# Shaping a minibinder for a YfiR family protein

This site on a YfiR family protein from Sphingomonas mixes nonpolar side chains with charges and exposed backbone groups. Covering such a surface displaces water, so a binder has to balance the benefit of burial against its cost.

The target sequence is: MDALKCGLGLISALALCWAPAAGADTGVATAVKATYLVKFAQYVAWPPSTFANPSAPINLCIVGRDPFGSGIDQAAKGERVDRHPIVVRRMASIDRNSPCHIAFVAGAVAAKALPAVEGAPILTVTDLSETRLHGLMQFDLRGGHIGFQIDDVAARRAGLDISSRLLAIAFSLTSRPAQ

The starting 94-residue minibinder is: DEEEKEIDKAVKELVKEFKKKISPELKEFLSDNFLFFLGKAILESNPNYLKAYKNPKLKDAVKKEILKRMKSVIKENGFAKLLDGEDPDKFFKN

Here is the predicted structure of the unmutated complex.
Amino acid sequence: MDALKCGLGLISALALCWAPAAGADTGVATAVKATYLVKFAQYVAWPPSTFANPSAPINLCIVGRDPFGSGIDQAAKGERVDRHPIVVRRMASIDRNSPCHIAFVAGAVAAKALPAVEGAPILTVTDLSETRLHGLMQFDLRGGHIGFQIDDVAARRAGLDISSRLLAIAFSLTSRPAQ
Amino acid sequence: DEEEKEIDKAVKELVKEFKKKISPELKEFLSDNFLFFLGKAILESNPNYLKAYKNPKLKDAVKKEILKRMKSVIKENGFAKLLDGEDPDKFFKN
């Protein structure tokens, strides 16, 4: 019965053994999300005051449970935007004084963390597979693909400038017409 | 440790072969570190992949399947669109 529900019946055993790439929050989905977090640094501009000097790091903070492990550290190694190296930091909690430019906020801590940094120039990122709570961005799964939603109005209010290239590929975008 | 070393060696081979199939622009954008992380995640996503990779009769078939999945993940999850926005396939015909 279950083989007939696959609808193909004659797919080779090799094809049936190869799990589809869309195994949600598996290692592949995690790798895609970690790659996006690192790449977001190239598409966001922070107020200059968030950097102590032209070589100060862009801090990618993981707040709460870390789903990425050492893989995100490896992905960030040697990456930079202009003269700012990308550095991964891990912390149990976050506030407005935390030295974060990007903050991935784990679902279990999102209810406390998101209000604590509201309006700060920190790109907050949640994951809709873990929480319904929204950062400035949230990872979203549609049609087997990992993407994200962006609140560009809130991001601009926080002093962030998100590149039109990144906005153009968002699954959902909150924006206002340019003046 | 021995298995971790086997996985890392297999992933390095896969990344080397994958890089032959993508444009210089995509190679620079993704970097070796990203490709390694993705390739490792794919190899580990199915316990049958490493078994088949180590079996001489199945290695070529599973290698082609893993490379196909690497392409699919990169293409379908928007990384090529961040570079150009229009035709992700152009980065895979180098």

All structures, and all verdicts on whether binding rises, falls or holds, are computed rather than measured. Each mutant is made from and compared with the parent, the best design so far, which changes only when a mutant improves on it.

## 1. Arginine 69 to lysine, glutamate 76 to serine, leucine 82 to glutamate

Does this mutant retain less affinity than the parent? Yes, it is predicted to retain far less.

In the parent, binder Leu82 nestles against target Tyr36, Tyr43, Leu166 and Ile169. Binder Glu76 rests on target His145, while binder Arg69 is peripheral. The mutant cannot be placed reliably, so its contacts are unknown. A charge in leucine's nonpolar niche is a plausible problem, but the substitutions cannot be separated.

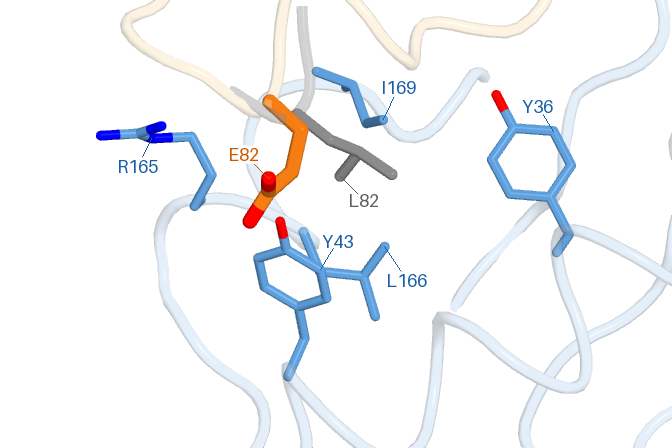
Leucine 82 to glutamate, laid onto the parent's pose near target Tyr36, Tyr43, Leu166 and Ile169, with the old side chain gray, the new orange and target residues blue. Dashes in these pictures mark polar contacts in a single prediction; the text counts only contacts that most of the models share.

## 2. Leucine 82 to tyrosine

Does this mutant bind more tightly or more loosely? Far more loosely, according to the prediction.

Binder Tyr82 only grazes target Tyr43 and Arg165, losing leucine's packing and its backbone hydrogen bonds to both. Neighboring binder Leu83 also loses its bond to Arg165. The rigid ring probably fits this niche poorly.

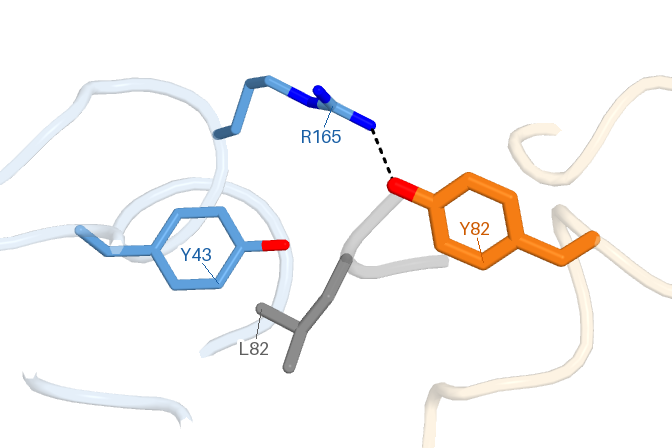
Leucine 82 to tyrosine near target Tyr43 and Arg165, with the parent laid onto the new pose.

## 3. Leucine 82 to asparagine

Is asparagine an upgrade? No, it is a large predicted downgrade.

Binder Asn82 makes only faint contact with target Tyr43 and Ile169, and binder Leu83 again loses its bond to target Arg165. Asparagine is roughly leucine's size but polar, suggesting that this position needs nonpolar character as well as fit.

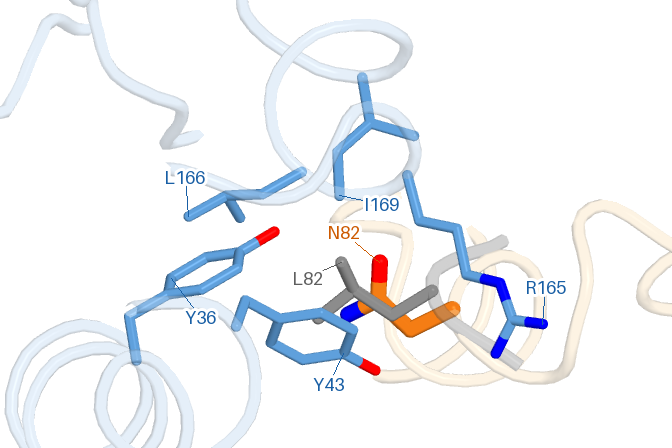
Leucine 82 to asparagine among target Tyr36, Tyr43, Arg165, Leu166 and Ile169.

## 4. Phenylalanine 37 to valine

Does this substitution cost anything in binding? No, modelled binding improves, and the mutant becomes the parent.

In the binder's third helix, Phe37 lies against target Ala31, Ala34 and Gly71. Valine keeps Ala31 and meets target Gln74 and Ala75, while binder Asn33 gains a hydrogen bond to target Glu79. The smaller side chain may let the helix settle more comfortably.

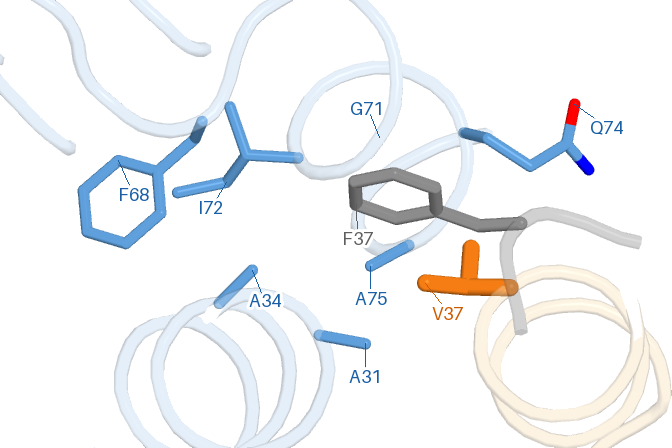
Phenylalanine 37 to valine beside target Ala31, Ala34, Gly71, Gln74 and Ala75.

## 5. Leucine 38 to glutamate

After this substitution, does the binder hold the target more or less avidly? Less avidly, the prediction suggests.

Binder Leu38 only brushes target Val28. Glutamate reaches target Ala31 and Val32 and hydrogen-bonds to Thr35 and the Val32 backbone, although binder Asn33 loses its bond to target Glu79. The added contacts probably fail to repay the cost of stripping water from a charge.

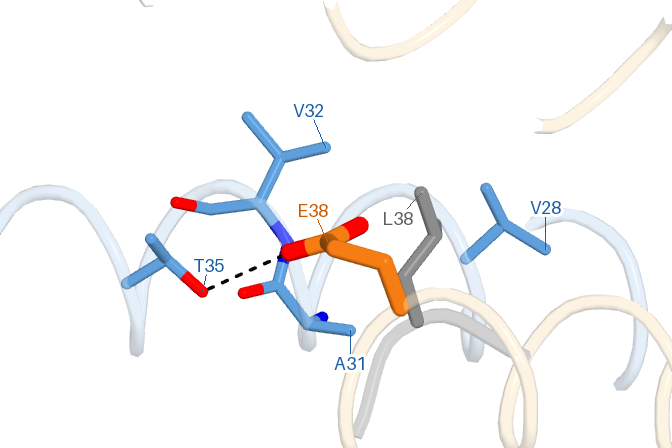
Leucine 38 to glutamate facing target Val28, Ala31, Val32 and Thr35.

## 6. Phenylalanine 36 to leucine, isoleucine 42 to methionine, leucine 82 to alanine

Is this combination affinity-enhancing, affinity-reducing or affinity-neutral? It is computed to be affinity-reducing.

Binder Met42 sits more firmly on target Val28 than isoleucine does, but binder Leu36 largely lets go of target Gln74. Binder Ala82 scarcely reaches target Tyr43, Arg165 and Ile169. Losing Leu82 would fit the earlier results, though its share is not isolated.

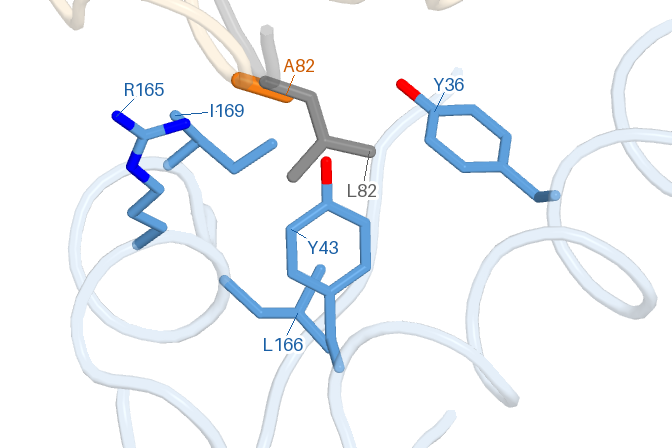
Leucine 82 to alanine among target Tyr36, Tyr43, Arg165, Leu166 and Ile169.

## 7. Asparagine 33 to glutamate

Does this mutant retain less affinity than the parent? Yes, its predicted affinity is lower.

Binder Asn33, in the third helix, hydrogen-bonds to target Gln74, Glu79 and the Lys77 backbone. Glutamate merely skims Gln74 and Lys77. It cannot donate hydrogen bonds as the amide does, and Glu79 may repel it.

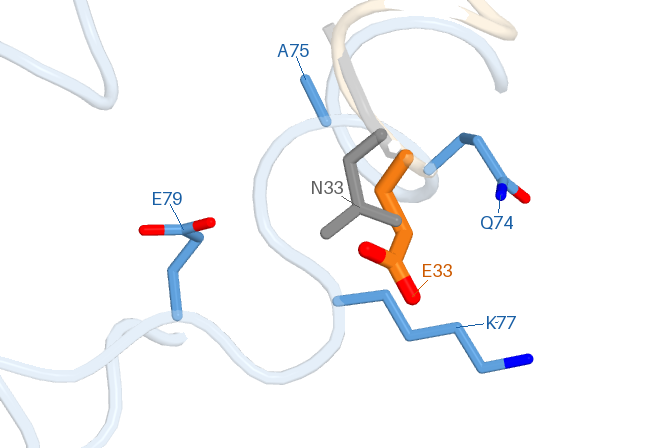
Asparagine 33 to glutamate near target Gln74, Ala75, Lys77 and Glu79.

## 8. Asparagine 33 to serine

Would you expect tighter or looser binding with serine? Modelled binding is looser.

Binder Ser33 keeps the contact with target Ala75 and the bond to the Lys77 backbone, but loses the bonds to Gln74 and Glu79. A short hydroxyl apparently cannot replace the amide's reach and bonding capacity.

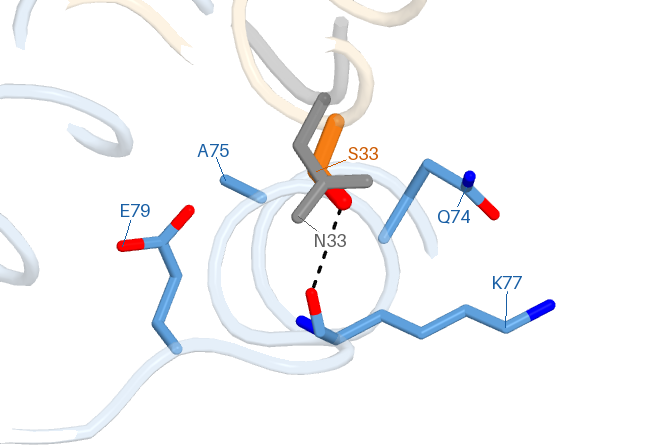
Asparagine 33 to serine near target Gln74, Ala75, Lys77 and Glu79.

## 9. Leucine 30 to phenylalanine

Is phenylalanine an upgrade? Yes, it is a predicted upgrade and is carried forward.

This binder loop residue trades a glancing contact with target Lys39 for one with Thr35. Binder Phe34 gains contact with target Glu79, while binder Asn33 loses its bond to it, so that bond appears dispensable. These contacts do not clearly explain the gain.

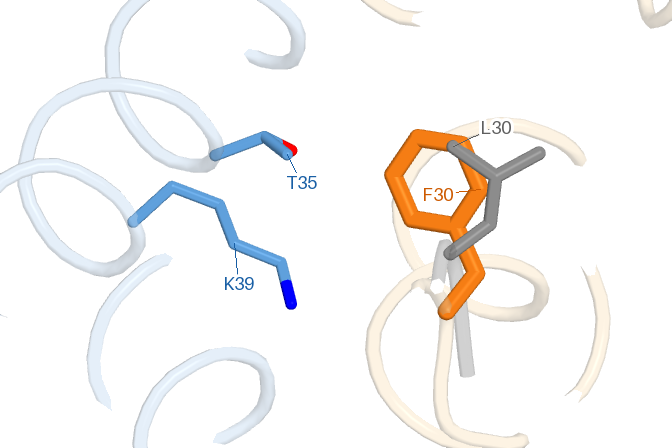
Leucine 30 to phenylalanine near target Thr35 and Lys39.

## 10. Asparagine 48 to aspartate

Does this substitution cost any binding? No, computed binding holds about level, and the parent stays.

In the binder's fourth helix, Asn48 leans on target Trp18, whereas aspartate only just reaches target Leu14. This particular contact with tryptophan seems to contribute little.

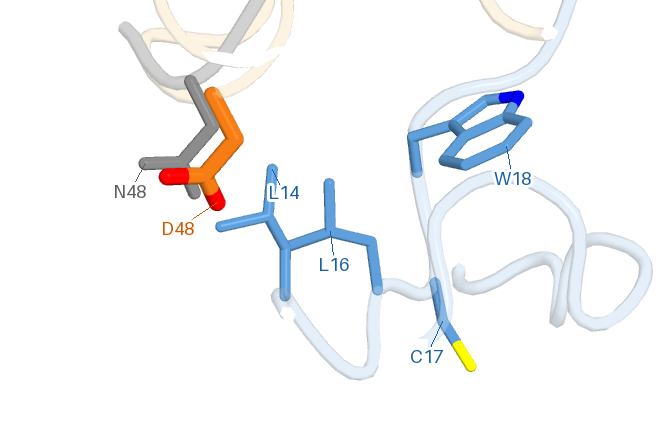
Asparagine 48 to aspartate near target Leu14 and Trp18.

## 11. Glutamate 65 to phenylalanine, asparagine 77 to phenylalanine, phenylalanine 79 to tyrosine

Does this mutant bind more or less avidly? Far less avidly, by prediction.

Binder Phe65 gains contact with target Trp18, and binder Tyr79 adds hydrogen bonds to target Thr35 and the Val32 backbone. Binder Phe77 covers target Val32, His145 and Ile146 but lacks asparagine's bond to the Ile146 backbone. That loss, or burial of the new hydroxyl, could outweigh the gains, but no single substitution can be blamed.

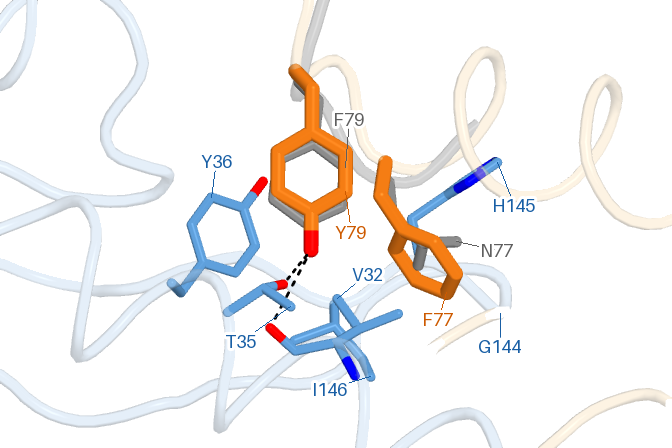
Asparagine 77 to phenylalanine and phenylalanine 79 to tyrosine beside target Val32, Thr35, Tyr36, His145 and Ile146.

## 12. Aspartate 84 to glutamate

Does this substitution enhance affinity, reduce it or leave it alone? It is predicted to be roughly neutral and is not kept.

Both acids, in the binder's sixth helix, make only marginal contact with target Arg165. The extra length brings no new interaction.

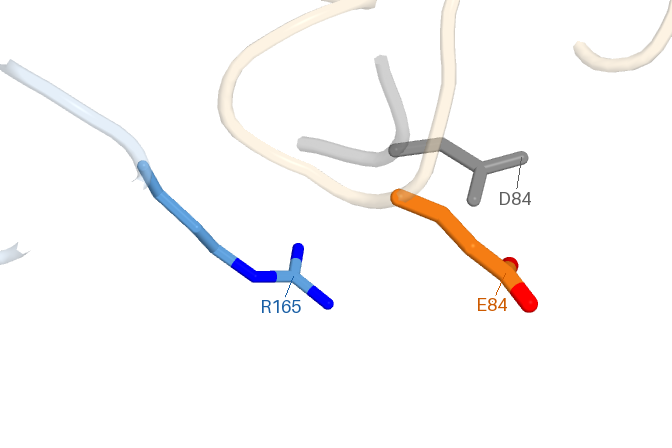
Aspartate 84 to glutamate beside target Arg165.

## 13. Glycine 78 to valine

Does the valine mutant retain less affinity? Yes, it is expected to retain less.

Either residue in this binder loop lightly touches target Tyr36 and Ile169. Nearby, binder Leu82 gains a backbone bond to target Tyr43 but loses packing against Arg165. The contacts are inconclusive; glycine may permit a turn that branched valine strains.

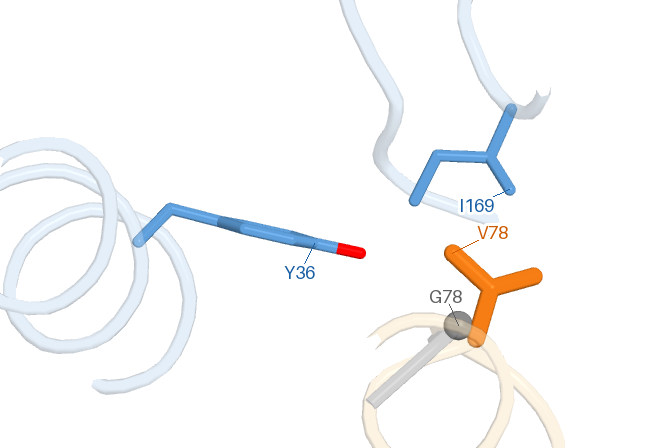
Glycine 78 to valine near target Tyr36 and Ile169.

## 14. Phenylalanine 34 to lysine

Does lysine make binding tighter or looser? Neither; predicted binding is about the same, and the parent stays.

Binder Lys34 preserves the ring's contacts with target Thr35, Val38, Lys39 and Ala75, and forms a salt bridge with Glu79. Its hydrocarbon stem probably stands in for the ring, while the charge brings no evident net benefit.

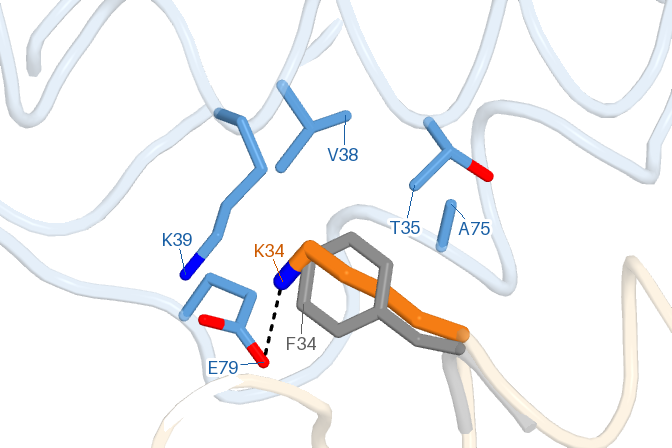
Phenylalanine 34 to lysine among target Thr35, Val38, Lys39, Ala75 and Glu79.

## 15. Asparagine 77 to leucine

Is leucine an upgrade? No, the computed result is a large downgrade.

Binder Leu77 contacts target Val32 and Tyr36, but its side chain cannot hydrogen-bond to the Ile146 backbone. Binder Phe79 also loses its packing against target Val32 and Thr35, and a new salt bridge from binder Asp84 to target Arg165 does not compensate. The phenylalanine tried here lacks the same bond, suggesting that the amide anchors this region.

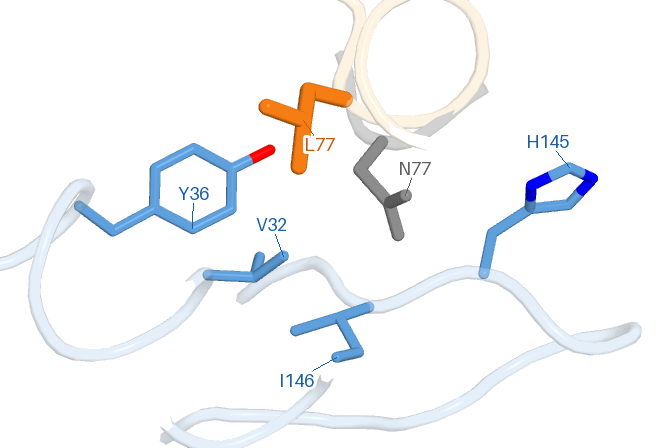
Asparagine 77 to leucine beside target Val32, Tyr36, His145 and Ile146.

## 16. Phenylalanine 34 to isoleucine, glutamate 44 to lysine, glutamate 76 to aspartate

Do these substitutions cost anything? No, predicted binding rises, and all are kept.

Binder Ile34 retains only target Thr35 and Ala75 among the ring's partners. Binder Asp76 holds target His145 as glutamate does, and binder residue 44 makes no lasting contact in either form. Binder Phe29 gains packing against target Tyr43, which may help, but the credit cannot be assigned.

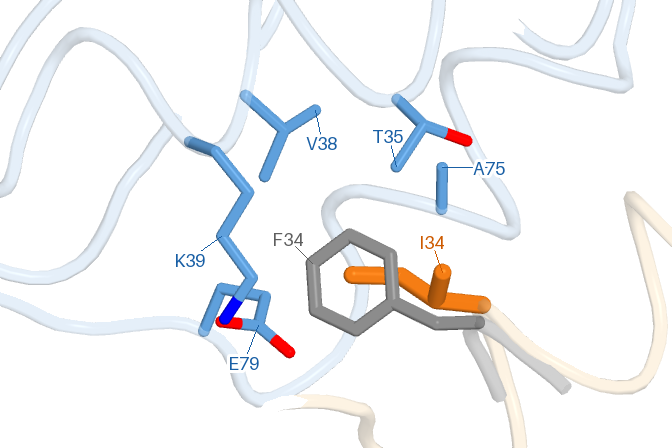
Phenylalanine 34 to isoleucine among target Thr35, Val38, Lys39, Ala75 and Glu79.

## What the target wants

The best design is mutant 16, carrying Phe30, Ile34, Val37, Lys44 and Asp76. It is predicted to bind far better than the starting design, with a confidently modelled interface.

Its sequence is: DEEEKEIDKAVKELVKEFKKKISPELKEFFSDNILFVLGKAILKSNPNYLKAYKNPKLKDAVKKEILKRMKSVIKDNGFAKLLDGEDPDKFFKN

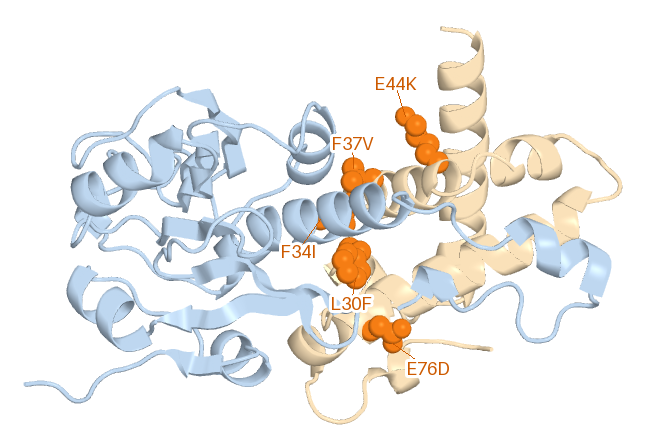
The final complex, with the target pale blue, the binder pale orange and side chains that differ from the start as orange spheres.

The predictions most strongly favor a medium-sized nonpolar leucine at binder position 82, against target Tyr43, Leu166 and Ile169, and an asparagine at binder position 77, bonded to the target's Ile146 backbone. Between them, they favor glycine at 78, while binder Phe79 covers target Val32, Thr35 and Tyr36.

Around the binder's third helix, they favor phenylalanine at 30, an amide at 33 and compact valine at 37. Position 34 accepts varied side chains that reach target Thr35 and Ala75, and binder positions 48 and 84 tolerate the conservative substitutions tried.

They disfavor glutamate at binder positions 33 and 38, bulky or polar replacements for Leu82, and trading the hydrogen bond of Asn77 for nonpolar contact.